# Designing a minibinder against a bacterial phosphoesterase

The target is a bacterial phosphoesterase HXTX domain-containing protein.

Target sequence: MATSYEADIGHWEDWQKAYRFGIFLILPPDPPLTQVNALRSKHDPRGQSICEAHISLTIPLARPLGEADWSELESIASGVQPFSIRYGPLMNYLPHPGVCLVIQPQNELDRLRGALETASVFEGAPARKYPFSAHMTIAEFISAEQTESLMGELAGVAPKGVFACTGVSYVVPDAGFHFTERRRLELAR

Starting binder sequence: SKLKLDYQERKQFMIALNLYALEQGLKFTNEDYEEIKEIYKEPATLEDTLKDMKRAVKIILERRQ

Predicted structure:
Amino acid sequence: MATSYEADIGHWEDWQKAYRFGIFLILPPDPPLTQVNALRSKHDPRGQSICEAHISLTIPLARPLGEADWSELESIASGVQPFSIRYGPLMNYLPHPGVCLVIQPQNELDRLRGALETASVFEGAPARKYPFSAHMTIAEFISAEQTESLMGELAGVAPKGVFACTGVSYVVPDAGFHFTERRRLELAR
Amino acid sequence: SKLKLDYQERKQFMIALNLYALEQGLKFTNEDYEEIKEIYKEPATLEDTLKDMKRAVKIILERRQ
């Protein structure tokens, strides 16, 4: 199965261009999917239009995903047992504006990410300088003042719960930089 | 004292820093965030980033004593 990618990305912001060939992330099921999407739509419509509620997992691909690459990733994913993901509490990360839900357990997510990133499609990627800390963003394209206001508004009422991680989604942006799921890896049954 | 990271790098660093602080029972004030800007250095490696994170939290915790 061939995946198509945007050919003309010159109008994207520089940070967006790195995502041309997509990324692997975790899409929450309902009820957190609907709950978080509603908040994202209200408080950060730009962020919501880019991608629905999600937990980023891997670095972006530097090249197109081939069928051999997919088969390799399927083999890797099938060796990873499903695990529970906890979402919440609410957190900000000022002075960088934005509000997210804390995602745990980090060790299980690190193990899943580490396994997937051994795949050949990730070879030659620059060495990671920053830890990937699992989170589910509610709003990021807002001001610092709006960040503080949103923390107060959602105090005690932000979504919080648990869901099973049974798979990982391959998402690819279109011309407008809107990510949609193209394929899904299933973890061990 | 100026962060010269691209958007994604700065976001990733600040999320990691705040999660580490939360694990230590620390809630940053606005003054804490201004101080973090002064002690953050552009990392060359993941190890340097983790070191800078721990140093920032240590300084703030010590000040509150």

Every structure and effect described here comes from prediction, not measurement.

## Round 1: L5F

What happens when Leu5, in the binder's opening loop, becomes phenylalanine?

Result: The modelled interface improves, and L5F enters the baseline. Leu5 rests against the target's Tyr130, whereas the larger ring lies against neighboring Lys129. Binder Lys27 also gains a hydrogen bond to target Asn92, so the benefit may not be purely local.

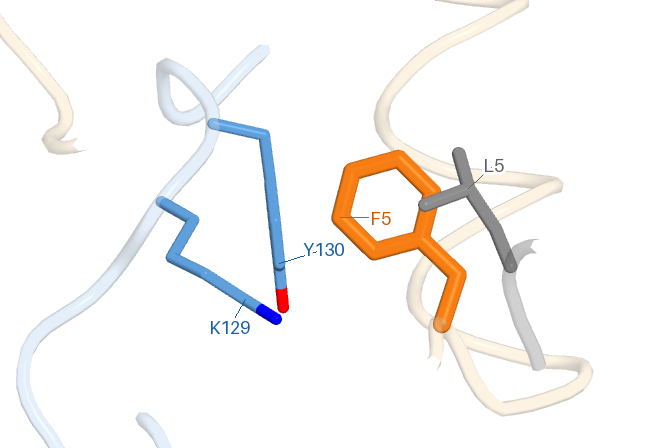
L5F near target Lys129 and Tyr130, with the old side chain gray, the new one orange and target residues blue. Only one of the repeated predictions is pictured each time, with dashes for its possible hydrogen bonds; only those that persist from model to model count as bonds in the text.

## Round 2: I15K

Can lysine replace Ile15 in the binder's first helix?

Result: The modelled interface deteriorates sharply, so Ile15 stays. Both side chains contact target Tyr93 and His135, and lysine even adds a hydrogen bond to His135. Burying a charge there probably costs more than that bond repays. Binder Tyr7 also loses contact with target Phe141, and binder Lys11 its bond to Thr137.

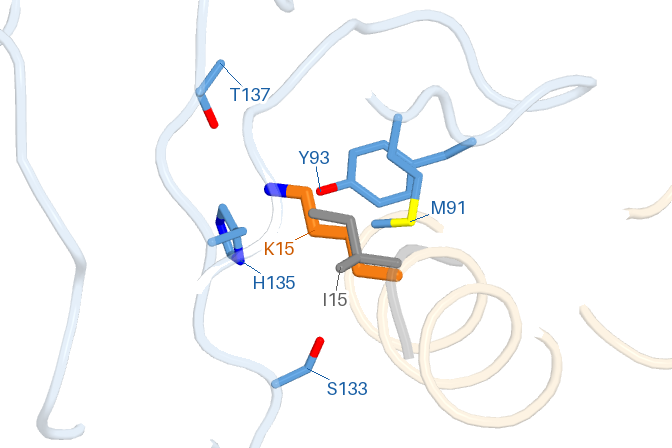
I15K with target Tyr93, His135 and nearby residues.

## Round 3: L19H and K27Q

What follows from placing histidine at binder position 19, in the first helix, and glutamine at loop position 27?

Result: The pair is computed to be neutral and is dropped. Leu19 touches target Val102 and Gln106; histidine keeps Val102, meets Met91 and hydrogen-bonds to Ser133. Gln27 gives up the lysine's hydrogen bonds to target Asn92. A gain and a loss may cancel, though neither mutation is tried alone.

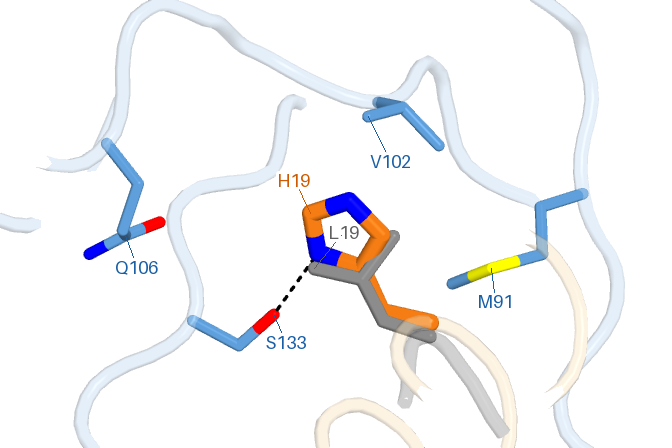
L19H with target Met91, Val102, Gln106 and Ser133.

## Round 4: N18H

How does histidine fare in place of Asn18, in the binder's first helix?

Result: N18H is computed to be favorable and joins the baseline. Asparagine contacts only target Tyr93. Histidine keeps that contact, reaches Met91 and hydrogen-bonds to the backbone of Asn92 and Leu94. Its ring offers both a flat packing face and polar nitrogens, which plausibly suits this end of a target strand.

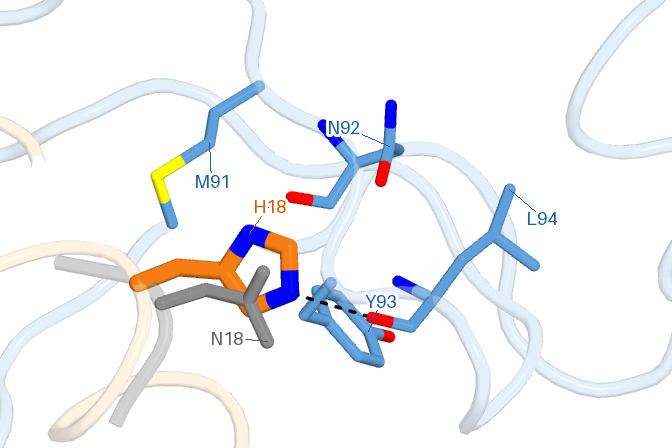
N18H with target Met91, Asn92, Tyr93 and Leu94.

## Round 5: I60F

Does it matter if Ile60, in the binder's third helix, becomes phenylalanine?

Result: The modelled interface is about the same, and the baseline stands. Neither side chain has a lasting contact with the target. Elsewhere, binder Glu9 gains a salt bridge to target Lys129 while binder His18 loses its bond to the Asn92 backbone, among other shifts that bring no net benefit.

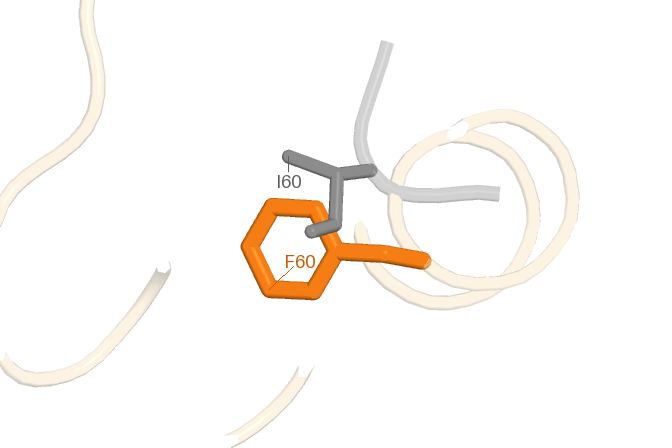
I60F, with the old binder laid onto the new pose and no target residue close enough to draw.

## Round 6: P43K

What if lysine replaces Pro43, in the loop before the binder's third helix?

Result: The modelled interface deteriorates, and proline is retained. Either residue only grazes target Lys129, so direct contacts explain little. Proline may stiffen the loop and help position the helices: without it, binder Gln12 and Ile15 lose target Ser133, and binder Ile36 loses Pro95.

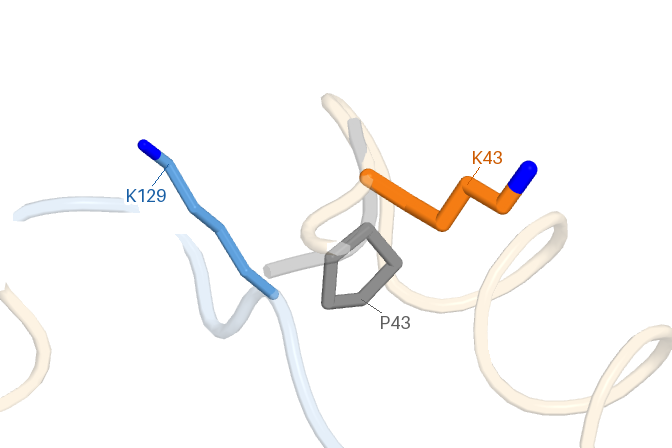
P43K beside target Lys129.

## Round 7: E9Q

What does removing the charge from Glu9, in the binder's first helix, do?

Result: E9Q makes no appreciable computed difference and is not kept. Glutamine lies against target Tyr130 just as the similarly shaped glutamate does, suggesting that this contact needs no charge.

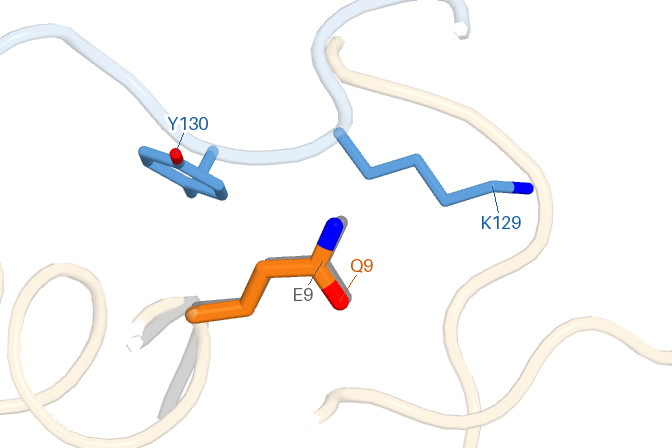
E9Q with target Lys129 and Tyr130.

## Round 8: H18K

Can lysine stand in for the binder's His18?

Result: The mutation is computed to be strongly unfavorable, so His18 remains. Lysine still touches target Tyr93 and hydrogen-bonds to Asn92 and the Leu94 backbone, but loses Met91. Binder Tyr7 and Gln8 also part from target Trp15, and Tyr7 from Phe141. Since both asparagine and histidine do better, a long, charged chain seems a poor fit here.

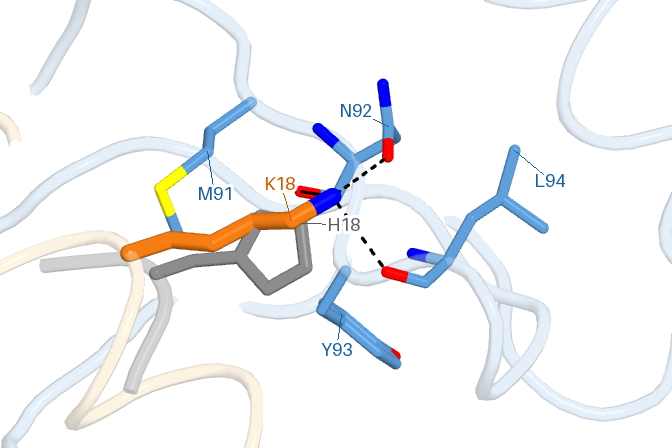
H18K with target Met91, Asn92, Tyr93 and Leu94.

## Round 9: Y7R

How does arginine compare with Tyr7 in the binder's first helix?

Result: The modelled interface holds steady, and the baseline keeps tyrosine. Tyr7 contacts target Trp15, His96 and Phe141 and hydrogen-bonds to Glu140. Arginine loses His96 but retains the other two rings and bonds to the Glu140 backbone. Its flat guanidinium group may substitute for the aromatic ring.

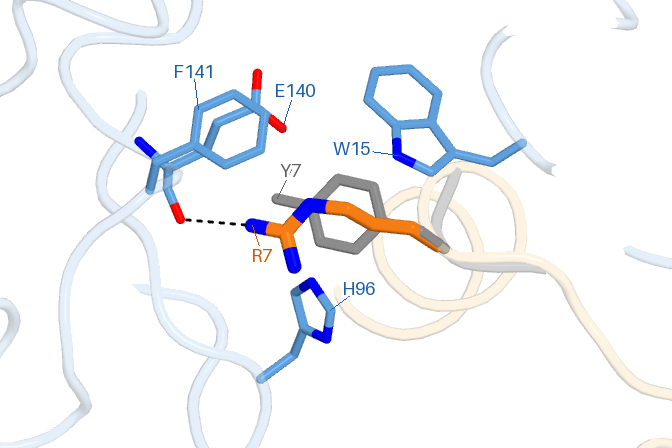
Y7R with target Trp15, His96, Glu140 and Phe141.

## Round 10: K11N

What happens when Lys11, in the binder's first helix, is shortened to asparagine?

Result: K11N is computed to be unfavorable and is discarded. Lysine runs along target Tyr93, His96 and His135, hydrogen-bonds to Thr137 and forms a salt bridge with Glu140. Asparagine manages only a hydrogen bond to Glu140, probably because it is too short to cover those rings.

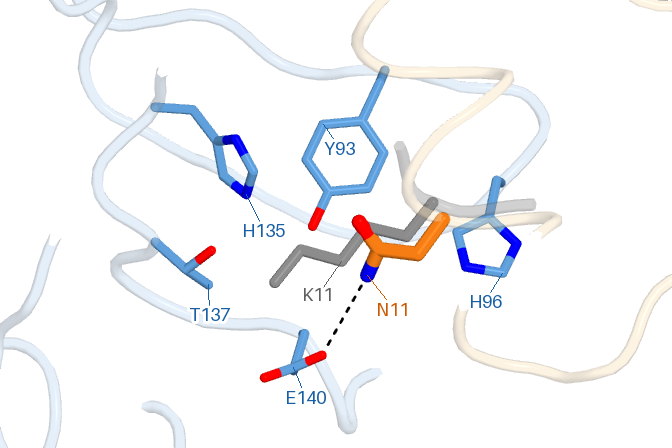
K11N with target Tyr93, His96, His135, Thr137 and Glu140.

## Round 11: L22Q and I60F

What comes of combining glutamine at position 22, in the binder's first helix, with phenylalanine at 60?

Result: The modelled interface improves, and both mutations enter the baseline. Leu22 packs against target Met91, which glutamine only brushes, while Phe60 again has no lasting target contact. Binder Glu9 gains a salt bridge to target Lys129, but that also appears in round 5 without benefit. Because I60F alone is neutral, L22Q seems to matter, by itself or with Phe60. The contacts do not show why.

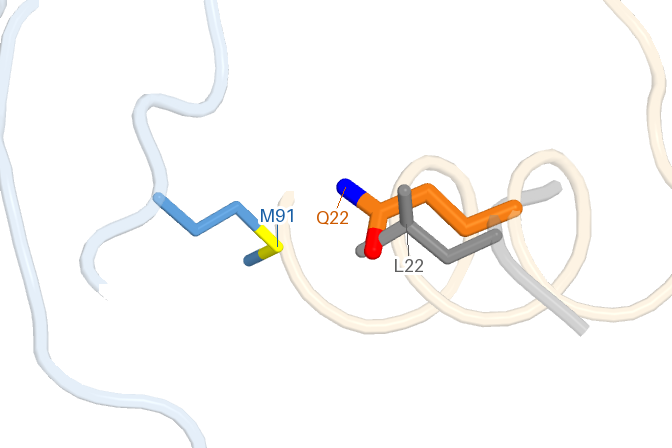
L22Q beside target Met91.

## Round 12: R10A and K11E

What if the binder's first helix takes alanine at position 10 and glutamate at 11?

Result: Together they leave the modelled interface essentially unchanged, and neither is adopted. Alanine gives up Arg10's hydrogen bond and most of its contact with target His96. Glu11 trades the salt bridge to target Glu140 for a nearby like charge, yet still packs against Tyr93 and His96 and adds a hydrogen bond to Tyr93. Taken with round 10, this suggests that reach matters more than positive charge at 11, although the paired mutation blurs the comparison.

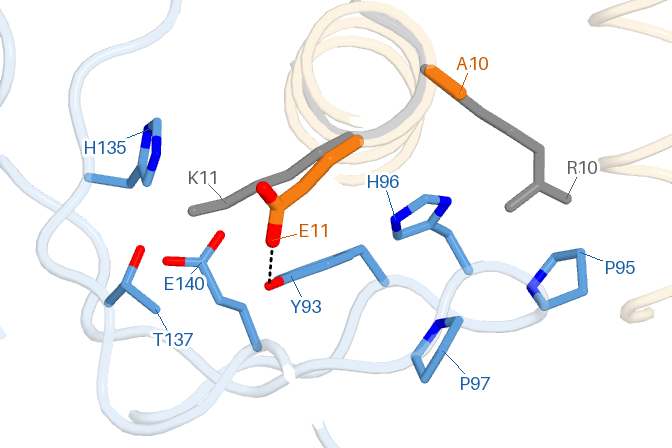
R10A and K11E with target Tyr93, His96, Glu140 and nearby residues.

## Round 13: F5L

What does returning binder position 5 to leucine do?

Result: The reversal is computed to be neutral, and Phe5 stays. Leucine now contacts target Lys129, as phenylalanine does. The ring's advantage in round 1 therefore appears to depend on the rest of the binder.

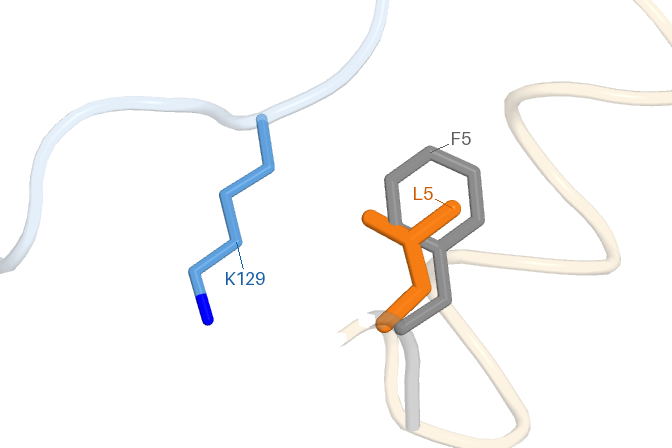
F5L beside target Lys129.

## Round 14: R10L and N30S

How does the binder respond to leucine at 10 and, in its second helix, serine at 30?

Result: The modelled interface neither improves nor deteriorates, so the baseline is unchanged. Leu10 still packs against target His96, without arginine's hydrogen bond. The smaller Ser30 keeps Asn30's contact with target Pro95 but loses Leu94. Both lost interactions look dispensable.

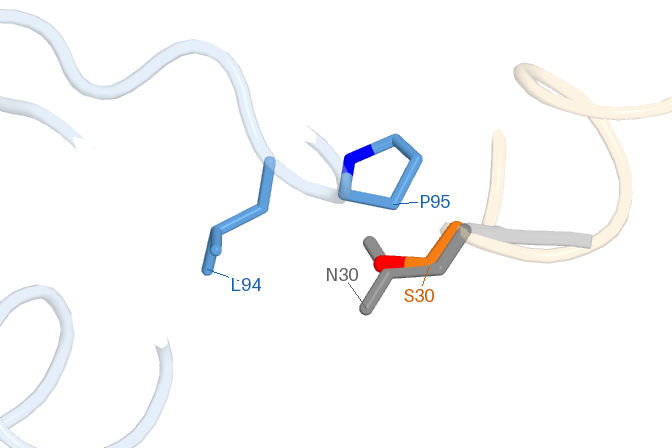
N30S with target Leu94 and Pro95.

## Round 15: L46I

Does swapping the binder's loop residue Leu46 for isoleucine matter?

Result: The computed effect is negligible, and leucine is kept. Leu46 packs against target Lys129, while isoleucine, which branches nearer the backbone, hardly reaches it. That contact probably contributes little.

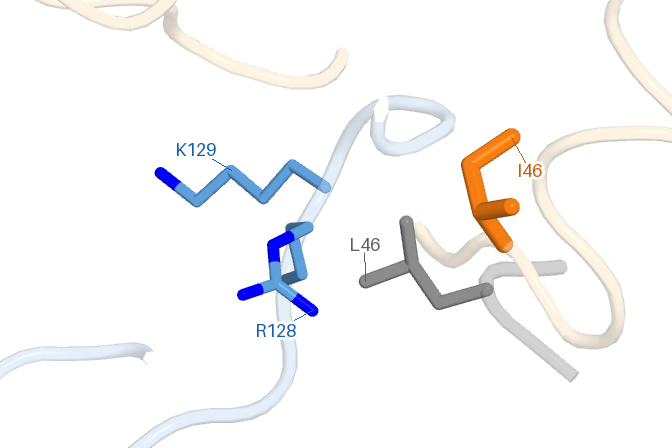
L46I with target Arg128 and Lys129.

## The resulting design

The best design carries L5F, N18H, L22Q and I60F. Its modelled interface is confidently predicted and much improved over the start.

Final binder sequence: SKLKFDYQERKQFMIALHLYAQEQGLKFTNEDYEEIKEIYKEPATLEDTLKDMKRAVKIFLERRQ

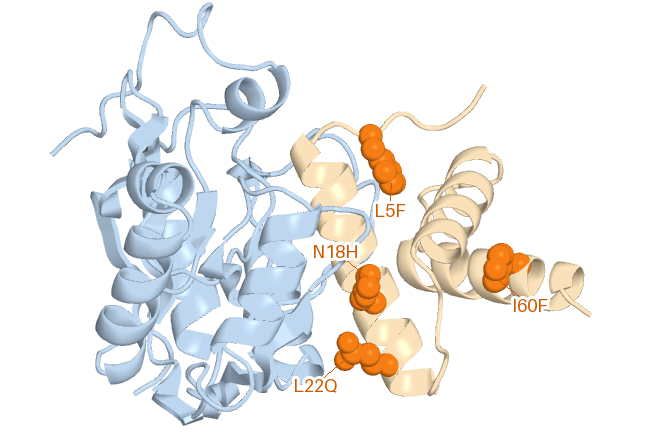
The final complex, with the target pale blue, the binder pale orange and side chains that differ from the start as orange spheres.

## What does this target want from a binder?

The predictions favor an interface carried by the binder's first helix, especially positions 11, 15 and 18. At 11, they favor a side chain long enough to pack against target Tyr93 and His96, not necessarily a positive one. At 15, hydrophobic isoleucine suits Tyr93 and His135. At 18, histidine does best, packing against Met91 and Tyr93 while bonding to the Leu94 backbone. Position 7 accepts tyrosine or arginine against Trp15 and Phe141.

Around this core, the predictions favor keeping Pro43 and pairing Gln22 with Phe60. Binder positions 5, 9, 10, 30 and 46 tolerate the alternatives tried in later rounds. The mutations to avoid, as modelled, are lysine at 15, 18 or 43 and the short asparagine at 11.